The target is an SRPBCC domain-containing protein from Devosia.

Target sequence: MAQSNSARSFAPDEVLEITRMFDAPRELAWRMWCDPEHMVRWHGPEGYWLTDCEIDFRVGGRWRRCMSRAADHAHWIYGTYLEIEEPSRLRFTYINDFDEHEMVVTLDFTERDGKTVMHFHQAPFISVEERDSHAWGWSSGLDLLAAYLLVVKAGDGRLVGRPRIDGVAEDIAAAKARQEEVRRADTAKAH

Starting binder sequence: MLDVEELAKSGLKILELERVDEEKGILRLYAEFAPGFYLWAEYKVDPDDYDDIVEEIREKFGLKR

Here is the predicted structure of the unmutated complex.
Amino acid sequence: MAQSNSARSFAPDEVLEITRMFDAPRELAWRMWCDPEHMVRWHGPEGYWLTDCEIDFRVGGRWRRCMSRAADHAHWIYGTYLEIEEPSRLRFTYINDFDEHEMVVTLDFTERDGKTVMHFHQAPFISVEERDSHAWGWSSGLDLLAAYLLVVKAGDGRLVGRPRIDGVAEDIAAAKARQEEVRRADTAKAH
Amino acid sequence: MLDVEELAKSGLKILELERVDEEKGILRLYAEFAPGFYLWAEYKVDPDDYDDIVEEIREKFGLKR
Repeated sequence: MAQSNSARSFAPDEVLEITRMFDAPRELAWRMWCDPEHMVRWHGPEGYWLTDCEIDFRVGGRWRRCMSRAADHAHWIYGTYLEIEEPSRLRFTYINDFDEHEMVVTLDFTERDGKTVMHFHQAPFISVEERDSHAWGWSSGLDLLAAYLLVVKAGDGRLVGRPRIDGVAEDIAAAKARQEEVRRADTAKAH
Repeated sequence: MLDVEELAKSGLKILELERVDEEKGILRLYAEFAPGFYLWAEYKVDPDDYDDIVEEIREKFGLKR
């Protein structure tokens, strides 16, 4: 039997599957899931950011992350790693802080022409409504991962700043001010 | 090293460039990473090509001088 039959041990409405191709080497795509400094930069969905991300990346290790959409909003998600076959397979339990319902996420990575195909499987969901909510959240978050991978791939692995929903104008203004201070200092030294 | 062609291919909206350290070849880009998400990234470039790379980025992404 094909592997898809083993993934269907649950009813279809209990299962979420997503397949994505990322324009990045498999080892880089893999690292986005095991390094909390990367996870905090890409993990969505759109409109959310992580305020905490802890990863003990080993079989039996625990992980947790906190998603926020506002200063007074916090949604904890956590679990335990079940399988780690670097760089090809990752499986972990997944629990939202608002229920005791345990799901399992399975990621399978294959390399195709220097790019990565990632197969995502999550089950079992309590309801179609929860599955569809997670489908939106993961689809949005994986779009962010695709963009983030290109940012990281364009550089020699230098750490990027954390994503921000606001404050970019202040960051740019501060950067311009720093450049003007350097220009004035260089002029002063020349004289 | 920063690959400017790879960055241009990404479709990112670059908002500003900061010259962080010309001697070490470090520059910083401010970008809209995704709708409503902003970030900055530091990149290493060859110091001997620094000004040319900054010019290339400003031209490719339409940044003002």

All structures and binding outcomes here are computed, not measured.

What would you expect lysine in place of the starting binder's Leu2, with glutamine in place of Glu18, to do to binding? Probably weaken it greatly. Leu2 rests against target Ala154, and Glu18 forms a salt bridge with target Arg178 that neutral glutamine cannot make. The variant has no reliable pose, so the starting design remains the current lead.

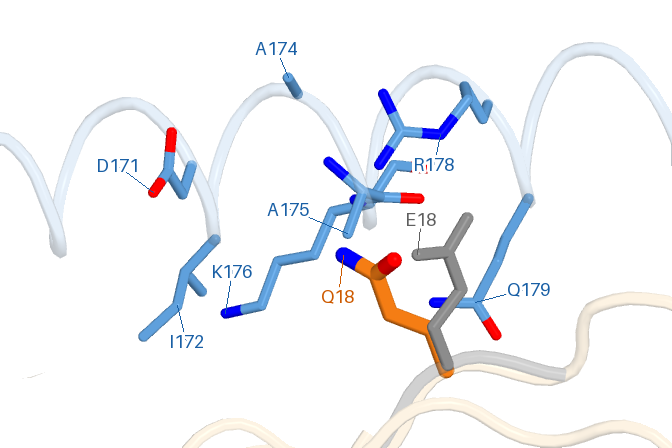
Glutamine in place of Glu18 near target Ala175, Arg178 and Gln179, with the old side chain gray, the new one orange and target residues blue. Throughout, dashed lines are the polar contacts of just the one model drawn; the text follows the consensus of the predictions, so the two can differ.

Does the binder attach better with isoleucine in place of Leu2 and lysine in place of Leu12? No, it is predicted to attach far less well. Leu12 lies against target Val151, a greasy neighbor that plausibly suits a charge poorly, but no dependable pose emerges to confirm this.

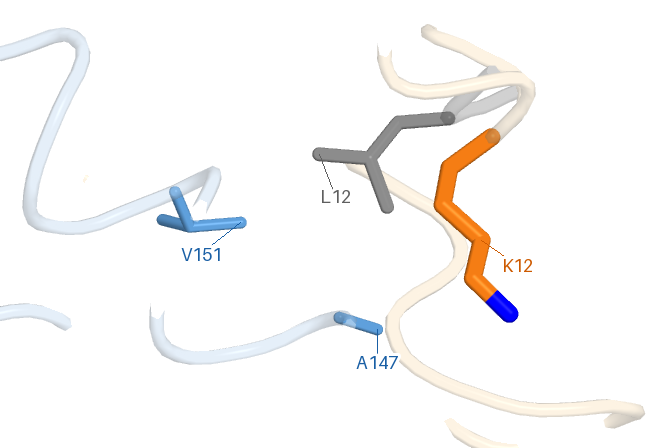
Lysine in place of Leu12, beside target Ala147 and Val151.

If the current lead acquires glutamate in place of Leu2 and glutamine in place of Arg28, which way does binding move? Sharply downward, most likely. Glutamine removes a positive charge near target Arg178, which sounds helpful, while glutamate brings a charge to nonpolar target Ala154. With the pose uncertain, neither effect can be traced.

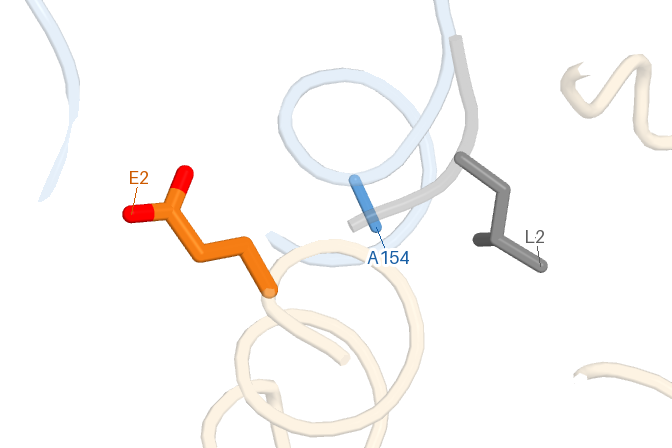
Glutamate in place of Leu2, beside target Ala154.

How do methionine in place of Tyr38 and valine in place of Tyr43 alter recognition of the target? Predicted recognition worsens greatly, leaving no trustworthy pose. Tyr38 touches target Val168, while Tyr43 hydrogen-bonds to the backbone of target Val151 and lies against Ala154 and Gly155. Valine has neither that reach nor a hydroxyl.

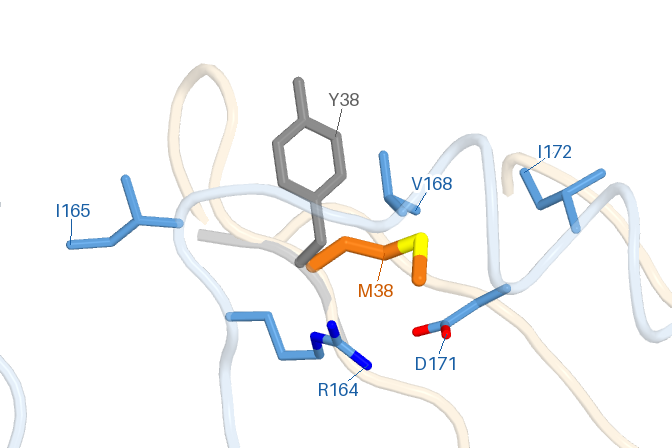
Methionine in place of Tyr38, near target Arg164 and Val168.

What should leucine in place of Glu6 and isoleucine in place of Tyr30 do to binding strength? Probably nothing much, and the current lead stays. Leucine gives up a salt bridge with target Lys153, but removes a like charge near Asp23 and reaches Leu150. Isoleucine loses the hydrogen bond to target Arg178 while still touching Ile172. Gains and losses may cancel.

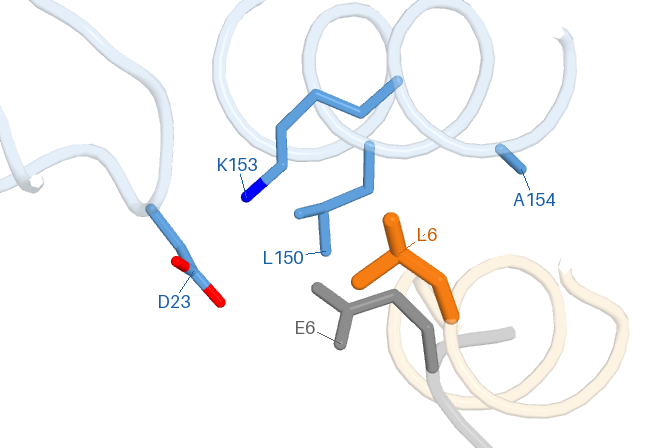
Leucine in place of Glu6, among target Asp23, Leu150, Lys153 and Ala154.

Is attachment better with serine in place of Met1 and threonine in place of Leu39? No, it is predicted to be weaker. Met1 only grazes the target around Gly155, as Leu39 does near Pro163. Such light contacts do not explain the drop, and the variant's pose is uncertain.

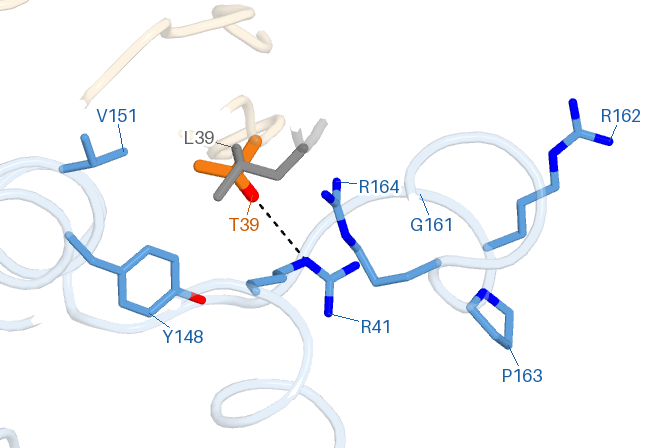
Threonine in place of Leu39, near target Gly161 and Pro163.

Suppose the current lead takes alanine in place of Leu2 and glutamine in place of Glu6: where does binding go? Most likely far downward, with no convincing pose. Alanine offers target Ala154 less surface, and glutamine forfeits the Lys153 salt bridge. Since the Leu6 variant tolerates losing that bridge, suspicion leans toward position 2.

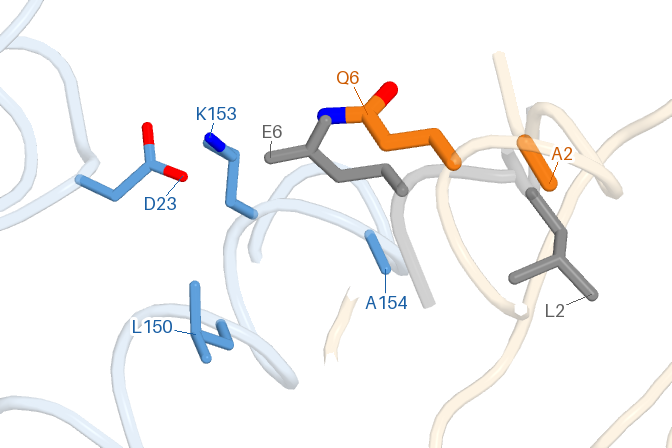
Alanine in place of Leu2 and glutamine in place of Glu6, near target Lys153 and Ala154.

How does recognition change with tryptophan in place of Phe33 and alanine in place of Tyr43? It is predicted to worsen greatly. Phe33 sits against target Leu144 and Ala147, where a larger ring may not fit, and alanine cannot make tyrosine's hydrogen bond. No reliable pose is available to separate these explanations.

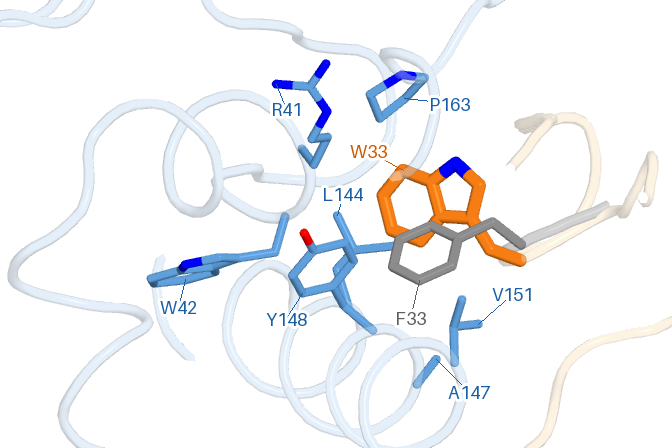
Tryptophan in place of Phe33, near target Leu144, Ala147 and Val151.

What would you expect from lysine in place of Glu42 and arginine in place of Tyr43? Probably much weaker binding, without a settled pose. Glu42 brushes target Arg158, which could repel lysine, while arginine trades the aromatic ring beside target Ala154 and Gly155 for a flexible, charged chain.

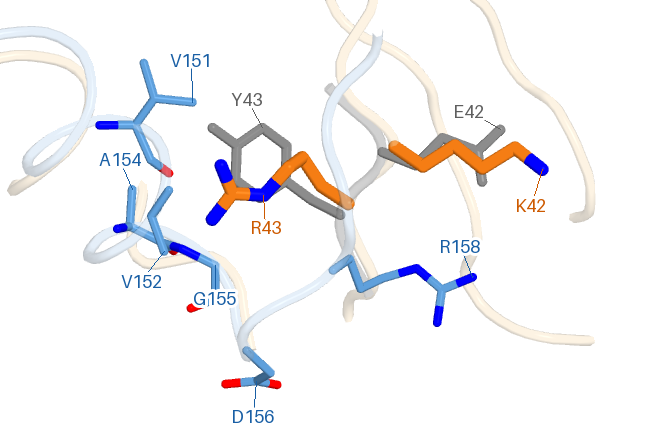
Lysine in place of Glu42 and arginine in place of Tyr43, near target Val151, Gly155 and Arg158.

Does the binder attach better with isoleucine in place of both Leu12 and Ala41? Yes, far better by prediction, and this variant becomes the current lead. Ala41 touches target Val160, whereas Ile41 meets Val151. Ile12 withdraws from Val151 and just skims Leu150. The larger hydrophobic side chain at 41 may cover Val151 more effectively, though neither mutation is tested alone.

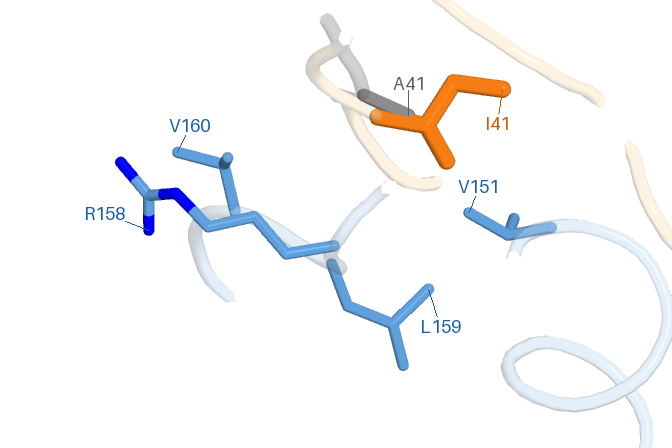
Isoleucine in place of Ala41, near target Val151 and Val160.

If the current lead gains leucine in place of Asp3 and phenylalanine in place of Tyr43, which way does binding move? Steeply downward, most likely. Leu3 touches target Ala154, but Asp3's backbone hydrogen bond to it disappears. Phe43 still meets target Val151 yet, lacking a hydroxyl, cannot bond to its backbone. The pose shifts, and binder Glu6 loses its salt bridge with target Lys153.

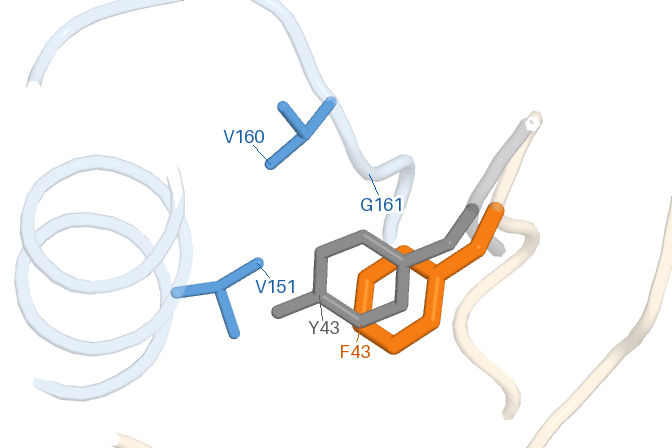
Phenylalanine in place of Tyr43, with target Val151, Val160 and Gly161.

How do methionine in place of Asp3 and tryptophan in place of Gly36 affect recognition? Modelled recognition becomes much worse. Met3 likewise trades the backbone bond with target Ala154 for simple contact. Gly36 hardly reaches target Arg164 and Ile165, while Trp36 leans on Glu46 and Gly47. The binder shifts and its Leu2 leaves Ala154, so the added bulk may displace useful contacts.

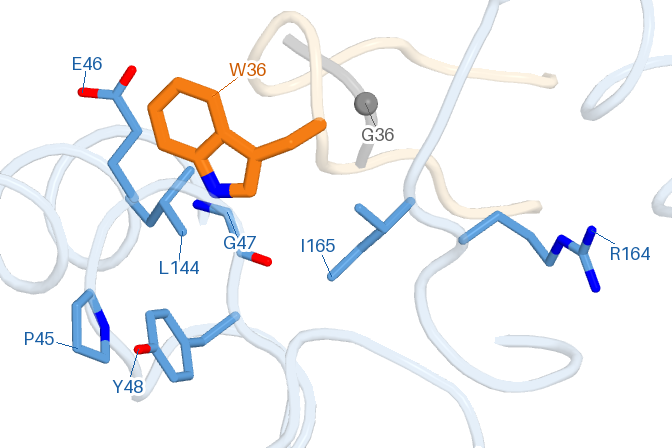
Tryptophan in place of Gly36, near target Glu46, Gly47 and Arg164.

What should histidine in place of Arg28 and glutamine in place of Glu42 do to binding? Probably strengthen it, so both mutations join the current lead. Arg28 by now sits near the like-charged target Arg158, whereas the largely neutral His28 rests on Val160. Gln42 keeps a backbone hydrogen bond with Arg158 but loses Glu42's salt bridge to it. The pose shifts, bringing binder Leu39 onto target Leu144. Less repulsion and new packing may outweigh the lost bridge.

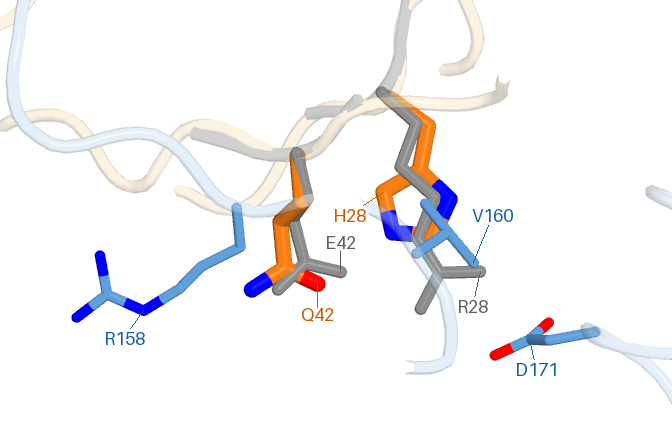
Histidine in place of Arg28 and glutamine in place of Glu42, near target Arg158 and Val160.

Is attachment better with alanine in place of Glu16 and tyrosine in place of Phe37? No, it is predicted to weaken. Position 16 has no lasting contact either way. Phe37 lies on target Asp143 and Leu144, while Tyr37 keeps Leu144 and hydrogen-bonds to the backbone of Pro45, Gly47 and Tyr48. The binder shifts and its Phe33 leaves target Leu150 and Val151, perhaps costing more than those bonds return.

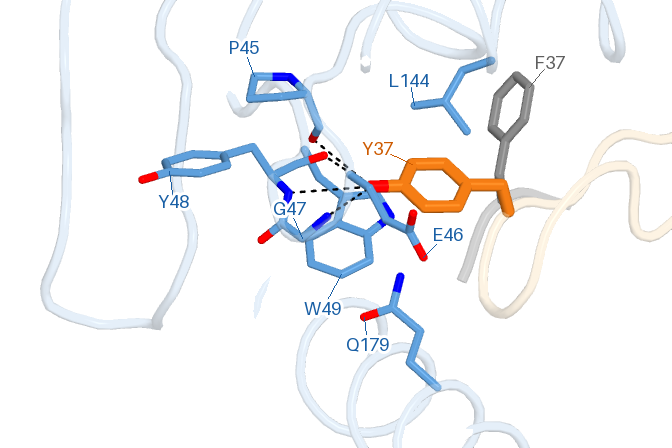
Tyrosine in place of Phe37, near target Pro45, Gly47, Tyr48 and Leu144.

With isoleucine in place of both Phe33 and Leu39, where does binding go? Far downward, most likely. Phe33 spans target Ala147, Leu150 and Val151, but Ile33 only grazes Ala147 and Val151. In a shifted pose, Ile39 keeps target Leu159 and exchanges Leu144 for Arg162 and Pro163. Both mutations seem to thin the hydrophobic cover on the target's helix.

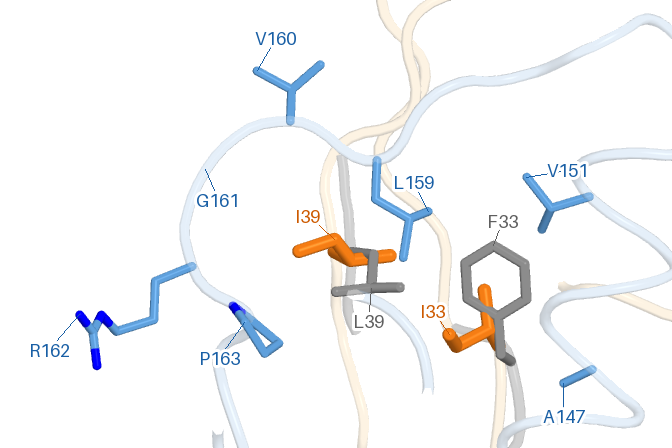
Isoleucine in place of Phe33 and Leu39, near target Ala147, Val151, Leu159 and Pro163.

The best design overall carries Ile12, His28, Ile41 and Gln42, and is predicted to bind far better than the start: MLDVEELAKSGIKILELERVDEEKGILHLYAEFAPGFYLWIQYKVDPDDYDDIVEEIREKFGLKR

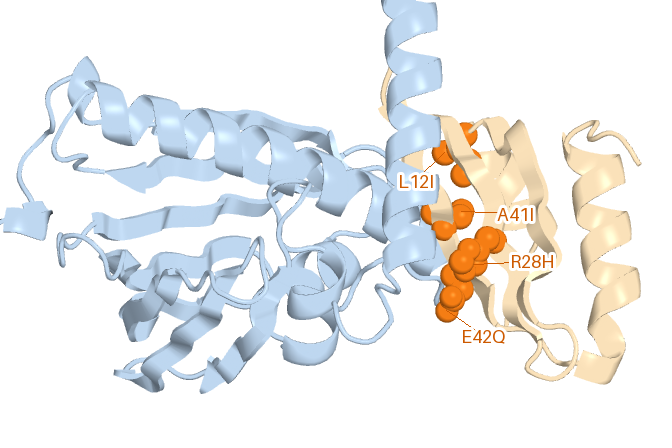
The final complex, with the target pale blue, the binder pale orange and the side chains that differ from the start as orange spheres.

The predictions favor hydrophobic cover along the target's helix from Leu144 to Ala154, supplied by binder Phe33, Phe37, Leu39 and Ile41, with Leu2 and Leu7 on Ala154. They also favor Tyr43, whose hydroxyl reaches the backbone of target Val151, and Asp3, with its backbone bond to Ala154. Binder Trp40 and Gln42 pair backbone to backbone with target Val160 and Arg158, and largely neutral side chains at 28 and 42 appear to suit that loop.

Because mutations come in pairs, individual blame is an inference. Still, the predictions argue against replacing binder Leu2, Asp3, Phe33 or Tyr43, placing positive charge near target Val151 or Arg158, and adding bulk at 36 or a hydroxyl at 37, where new contacts come at the expense of the existing fit.